The target is the catalytic domain of the putative L,D-transpeptidase YqjB from Bacillus subtilis: PYVIVNKRTNELAVILDNKVEGVYSVATGKTDDLTPEGEFSVTVKAENPYYRKKNIEGGSPDNPLGARWIGFDAKGTDGRIYGIHGTNREESVGKFVSNGCIRMHNDEVVHLFQTIPVGTRVLIT

The starting design is a 78-residue minibinder: NRPRKNPRLMRILEVRVEEPDTSRAGKAEALTRAFELAREEARRRGFLPFDLSDIASFSIRMEGGKVVAILRVRVYPQ

The site consists mainly of target β-strands. The binder's first helix lies across target Val20, a binder loop sets Leu52 and Ile55 against target Tyr2, Ile4 and Ile15, and Phe58 and Ile60 in the binder's second strand form backbone hydrogen bonds to target Asn6 and Glu11. All complexes are modeled, and all binding outcomes are predicted from them rather than measured. Each design is compared with the reference, the best design so far, which is initially the starting sequence.

With Arg24Leu introduced in the first helix, the predicted affinity of the binder for the target holds steady. Arginine rests against target Tyr24 and forms a salt bridge with target Glu108, whereas leucine only grazes target Val23. The lost interactions appear to contribute little, and the reference keeps Arg24.

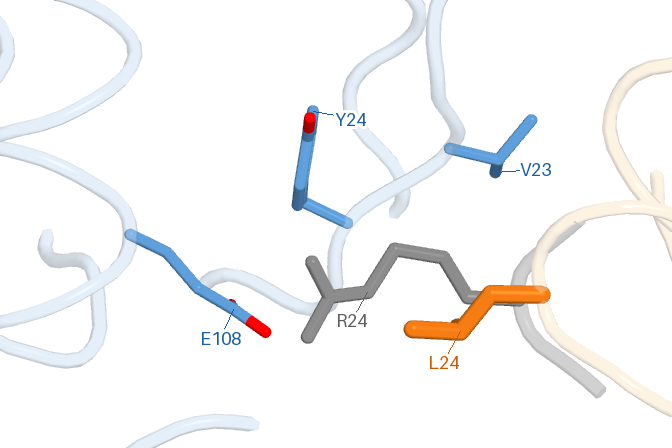
Arg24Leu near target Val23, Tyr24 and Glu108, with the old side chain in gray, the new one in orange and target residues in blue. These views use one predicted model apiece and draw its polar contacts as dashes; the text follows the consensus of the predictions, so the two can differ.

Leu52Trp, in the binder loop, makes predicted binding no different. Leucine contacts target Tyr2 and Ile15, and the larger indole also reaches target Ile4 and Val20. Binder Ser53 gains packing against target Tyr2, but binder Phe35 loses target Ile15 and Val20, and binder Phe58 loses target Leu12. The gains and losses may cancel, and Leu52 stays.

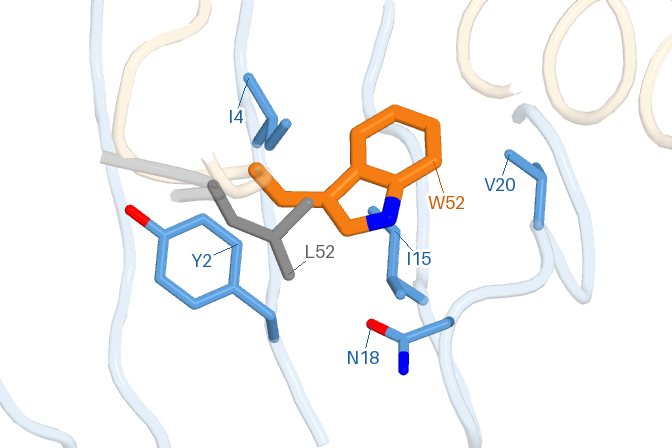
Leu52Trp with target Tyr2, Ile4, Ile15, Asn18 and Val20.

For Ala28Asn, in the first helix, the model indicates improved binding to the target. Alanine touches only target Val20. Asparagine keeps that contact, adds target Gly22 and hydrogen-bonds to the backbone of target Glu21 and Val23. A short amide is well suited to pairing with exposed main-chain groups, which may contribute here. This design becomes the reference.

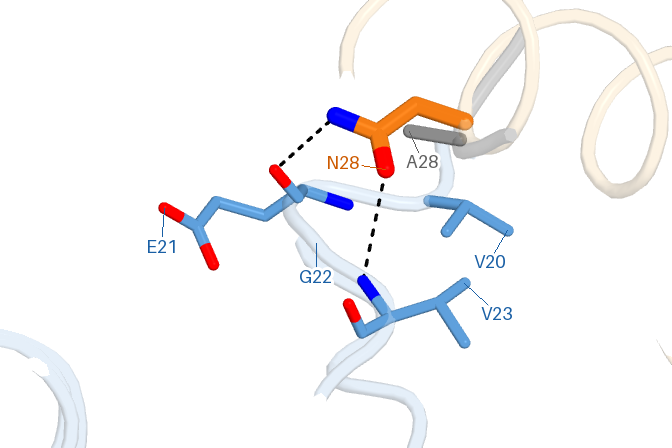
Ala28Asn beside target Val20, Glu21, Gly22 and Val23.

With Ile60Val introduced in the second strand, predicted affinity rises. Both residues form a backbone hydrogen bond to target Glu11 and lie against target Val23, while nearby binder Phe58 now also contacts target Val5. Valine retains the β-branching that favors strands, and its smaller size may let this strand settle more closely. The substitution joins Asn28 in the reference.

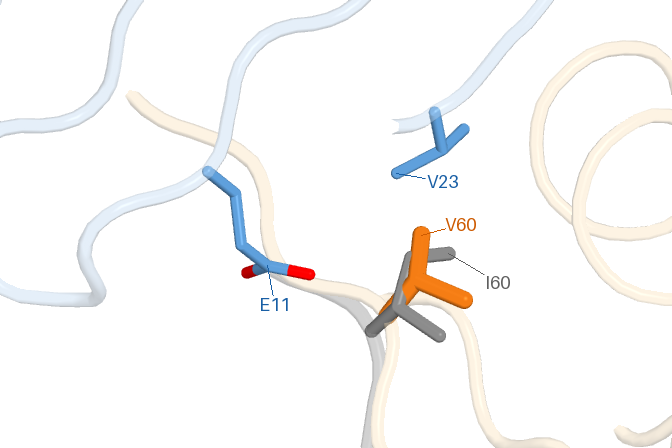
Ile60Val with target Glu11 and Val23.

The reversion Asn28Ala makes essentially no difference to computed binding. Alanine still contacts target Val20 but gives up target Gly22 and the hydrogen bonds to the target backbone, while binder Arg24 regains packing against target Tyr24. The earlier advantage of asparagine is thus not evident alongside Val60, suggesting that its hydrogen bonds are dispensable. The reference retains Asn28.

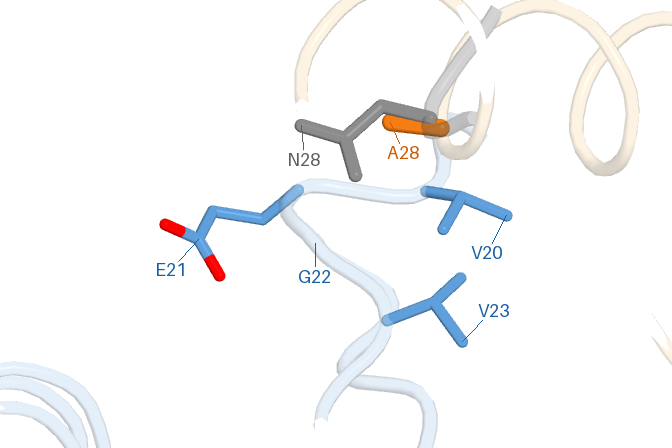
Asn28Ala beside target Val20, Glu21, Gly22 and Val23.

For Phe58Ser, in the second strand, the model indicates greatly impaired binding. Phenylalanine packs among target Ile4, Val5, Asn6, Glu11, Leu12 and Ala13, and its backbone hydrogen-bonds to target Asn6. The serine variant cannot be placed reliably on the target, so its contacts are unknown. The ring probably anchors the strand by burying a surface that a small polar side chain cannot cover. Phe58 is kept.

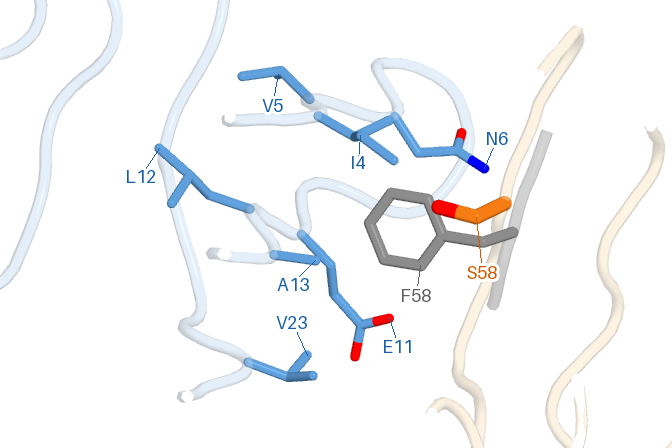
Phe58Ser with target Ile4, Val5, Asn6, Glu11, Leu12, Ala13 and Val23.

With Arg24Gln in the first helix, expected affinity stays about level. In the current reference, arginine makes only marginal contact with target Tyr24. Glutamine forms a hydrogen bond to the backbone of target Val23, which may merely replace one to water. The reference is unchanged.

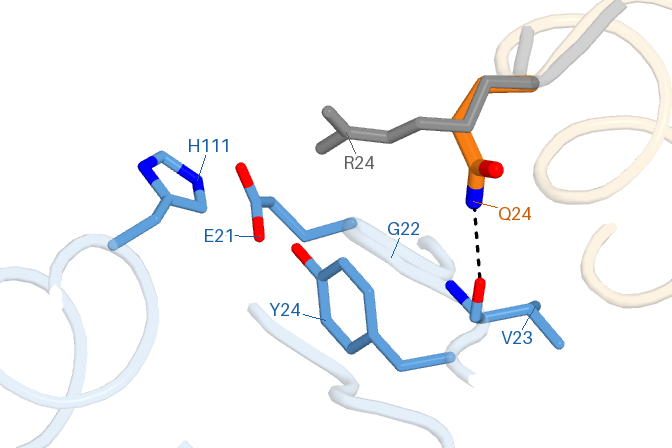
Arg24Gln near target Glu21, Gly22, Val23, Tyr24 and His111.

Ile55Met, in the binder loop, makes predicted binding weaker. Methionine keeps isoleucine's contact with target Ile4 and extends to target Leu123. Binder Asn28, Phe35 and Arg39 gain contacts with target Glu21, Ile4 and Asn18, respectively, but the backbone hydrogen bond from binder Ser53 to target Tyr2 disappears. The longer, more flexible side chain may unsettle the loop, and it is not carried forward.

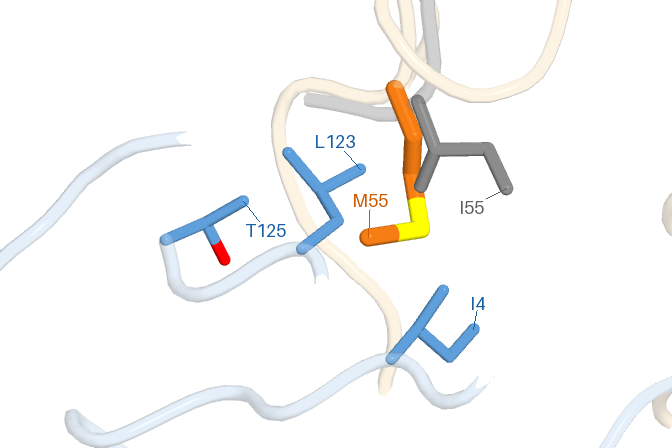
Ile55Met with target Ile4, Leu123 and Thr125.

With Lys27Leu introduced in the first helix, modeled affinity falls. Lysine and leucine both make only glancing contact with target Val23. Elsewhere, binder Arg24 gains a hydrogen bond to the backbone of that valine, and binder Arg61 a salt bridge with target Glu11. These contacts do not explain the decline. Lys27 is retained.

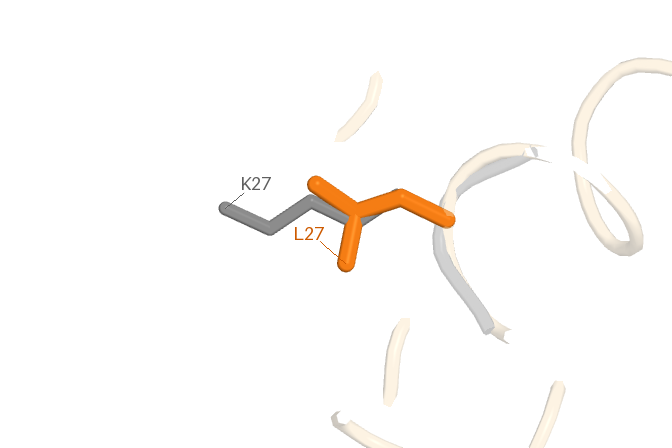
Lys27Leu, with no target residue near enough to be drawn.

Ser59Arg, in the second strand, leaves predicted binding about the same. Serine scarcely reaches target Thr9 and Glu11, whereas arginine lies against Thr9, and binder Ala56 gains a backbone hydrogen bond to target Thr125. The position seems to tolerate a long, charged side chain without benefiting from it, and Ser59 stays.

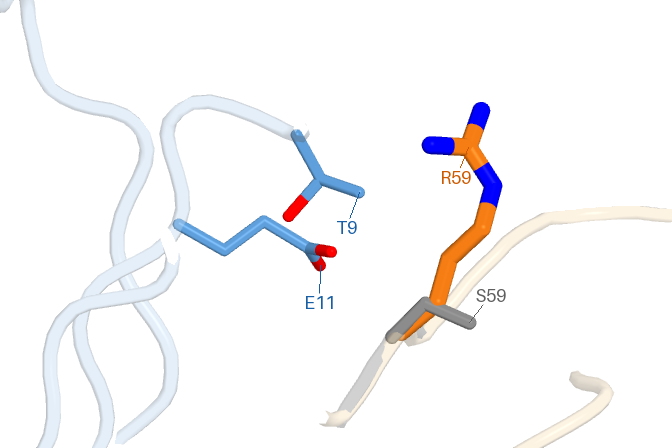
Ser59Arg with target Thr9 and Glu11.

For Arg24Trp, the model indicates essentially unaltered binding. Where arginine only brushes target Tyr24, tryptophan packs against target Gly22 and Tyr24 and hydrogen-bonds to the backbone of target Val23. Binder Thr32 also gains packing against target Val20. Added contact at this helix position again appears to count for little, and the reference stands.

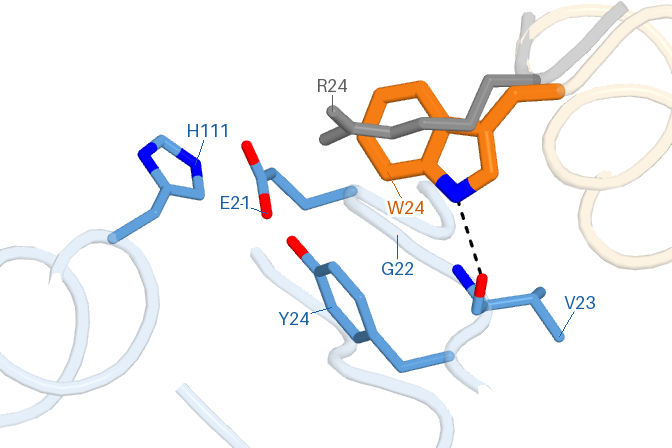
Arg24Trp near target Glu21, Gly22, Val23, Tyr24 and His111.

Asn28Val makes predicted binding far weaker. Valine still contacts target Val20 and Gly22, but its side chain cannot hydrogen-bond to target Glu21 and Val23. Alanine also lacks those bonds and is tolerated, so the likelier cause is a branched side chain fitting poorly where the helix meets the target. Consistent with this, binder Thr32 loses its packing against target Lys19 and its hydrogen bond to target Val20, and binder Ser53 loses its bond to target Tyr2. New contacts from binder Arg24 and Arg61 to target Tyr24 and Thr9 do not compensate, and Asn28 stays.

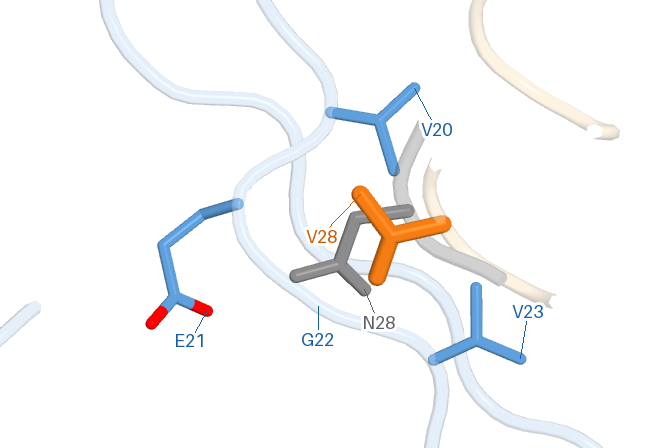
Asn28Val beside target Val20, Glu21, Gly22 and Val23.

With Ile55Val introduced in the loop, predicted affinity rises slightly. Valine preserves the contact with target Ile4, while binder Ala56 gains a backbone hydrogen bond to target Thr125 and binder Phe35 loses target Ile15. The smaller side chain may seat the loop a little better; the new bond alone is a doubtful explanation, since it also appears with Ser59Arg to no benefit. Val55 joins Asn28 and Val60 in the reference.

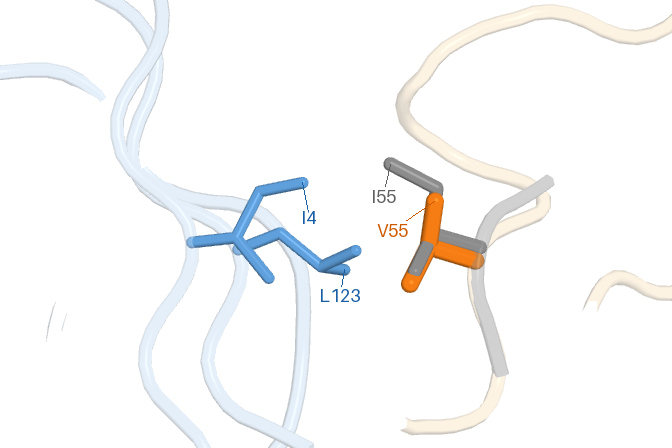
Ile55Val with target Ile4 and Leu123.

Arg24Lys makes computed binding no different. Arginine has no persistent target contact in this reference, and lysine forms a salt bridge with target Glu108. Ion pairs at the rim of an interface often yield little net energy, which would fit the indifference of this helix position to every substitution tried. Arg24 remains.

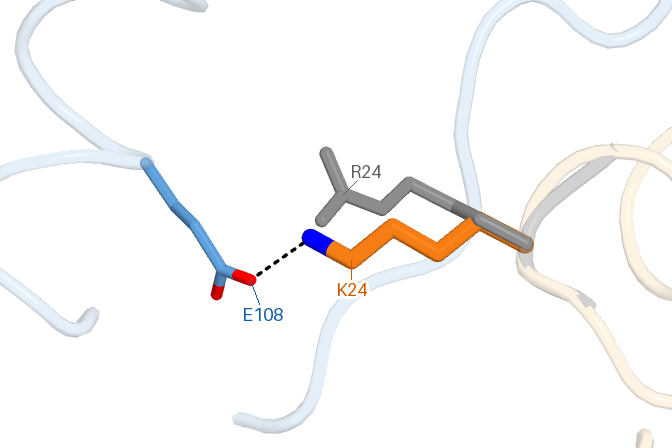
Arg24Lys with target Glu108.

For Asn28Ala, now in the presence of Val55, the model indicates about the same binding. Contact with target Val20 persists, while the hydrogen bonds to target Glu21 and Val23 are lost, as is that between binder Ala56 and target Thr125. This supports the inference that fit matters more than hydrogen bonding at this helix position. The reference keeps Asn28.

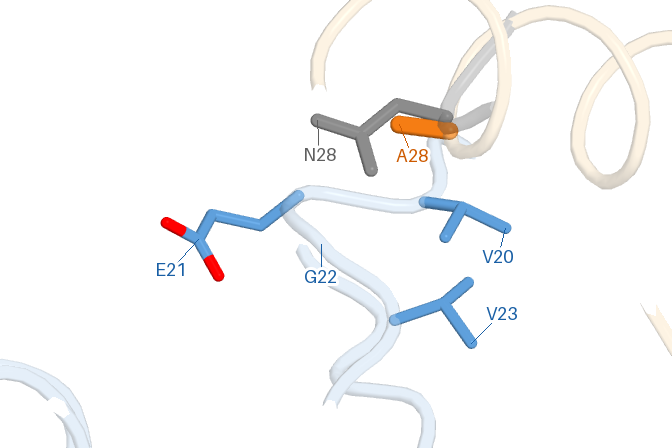
Asn28Ala with target Val20, Glu21, Gly22 and Val23.

With Val55Tyr introduced in the loop, predicted affinity falls. Valine touches only target Ile4, whereas tyrosine also packs against target Val5, Leu123 and Thr125 and hydrogen-bonds to Thr125 and the backbone of target Val5 and Asn6. Binder Phe35 shifts from target Val20 to Ile4 and Ile15, binder Arg39 gains a hydrogen bond to target Asn18, and binder Ser53 loses its bond to target Tyr2. As with methionine, a longer side chain may displace the loop at a cost exceeding its gains. Val55 is kept.

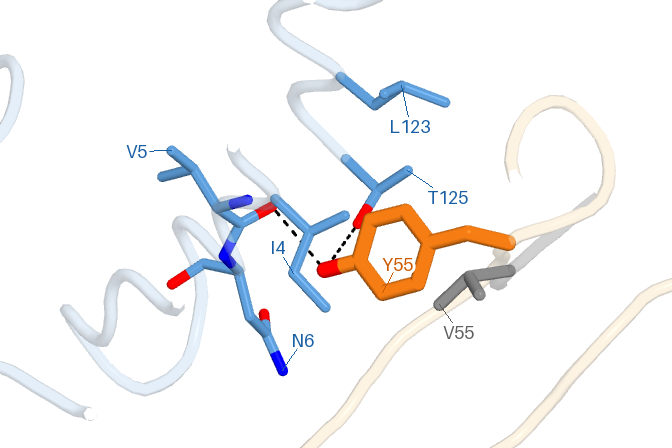
Val55Tyr with target Ile4, Val5, Asn6, Leu123 and Thr125.

The best design overall carries Ala28Asn, Ile55Val and Ile60Val, has a confidently modeled interface and is predicted to bind far better than the starting design: NRPRKNPRLMRILEVRVEEPDTSRAGKNEALTRAFELAREEARRRGFLPFDLSDVASFSVRMEGGKVVAILRVRVYPQ

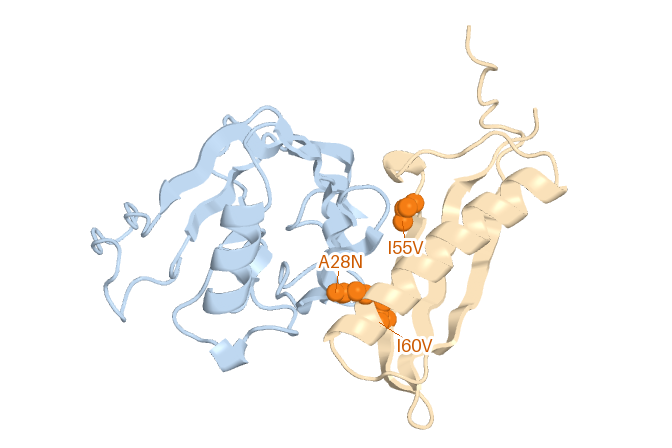
The final complex, with the target in pale blue, the binder in pale orange and side chains that differ from the start as orange spheres.

The predictions favor a binder that covers the hydrophobic surface of the target's strands and adds main-chain hydrogen bonds around it. In the binder's second strand, they favor a large hydrophobic ring at position 58, with phenylalanine spanning target Ile4 to Asn6 and Glu11 to Ala13, and a compact valine at position 60 against target Val23. In the loop, valine is slightly preferred to isoleucine at position 55 over target Ile4, and leucine suffices at position 52, beside the Ser53 backbone bond to target Tyr2. In the helix, position 28 suits asparagine, with alanine comparable in later designs. Binder Leu31, Thr32 and Phe35 complete the contact around target Val20, although they are not varied here.

Binder positions 24 and 59 tolerate the substitutions tried without gaining from them. The predictions weigh heavily against serine at position 58 and valine at position 28, and also against methionine or tyrosine at position 55 and leucine at position 27. At this site, enlarging a side chain to add contacts does not reliably improve predicted binding, particularly when neighboring residues lose theirs.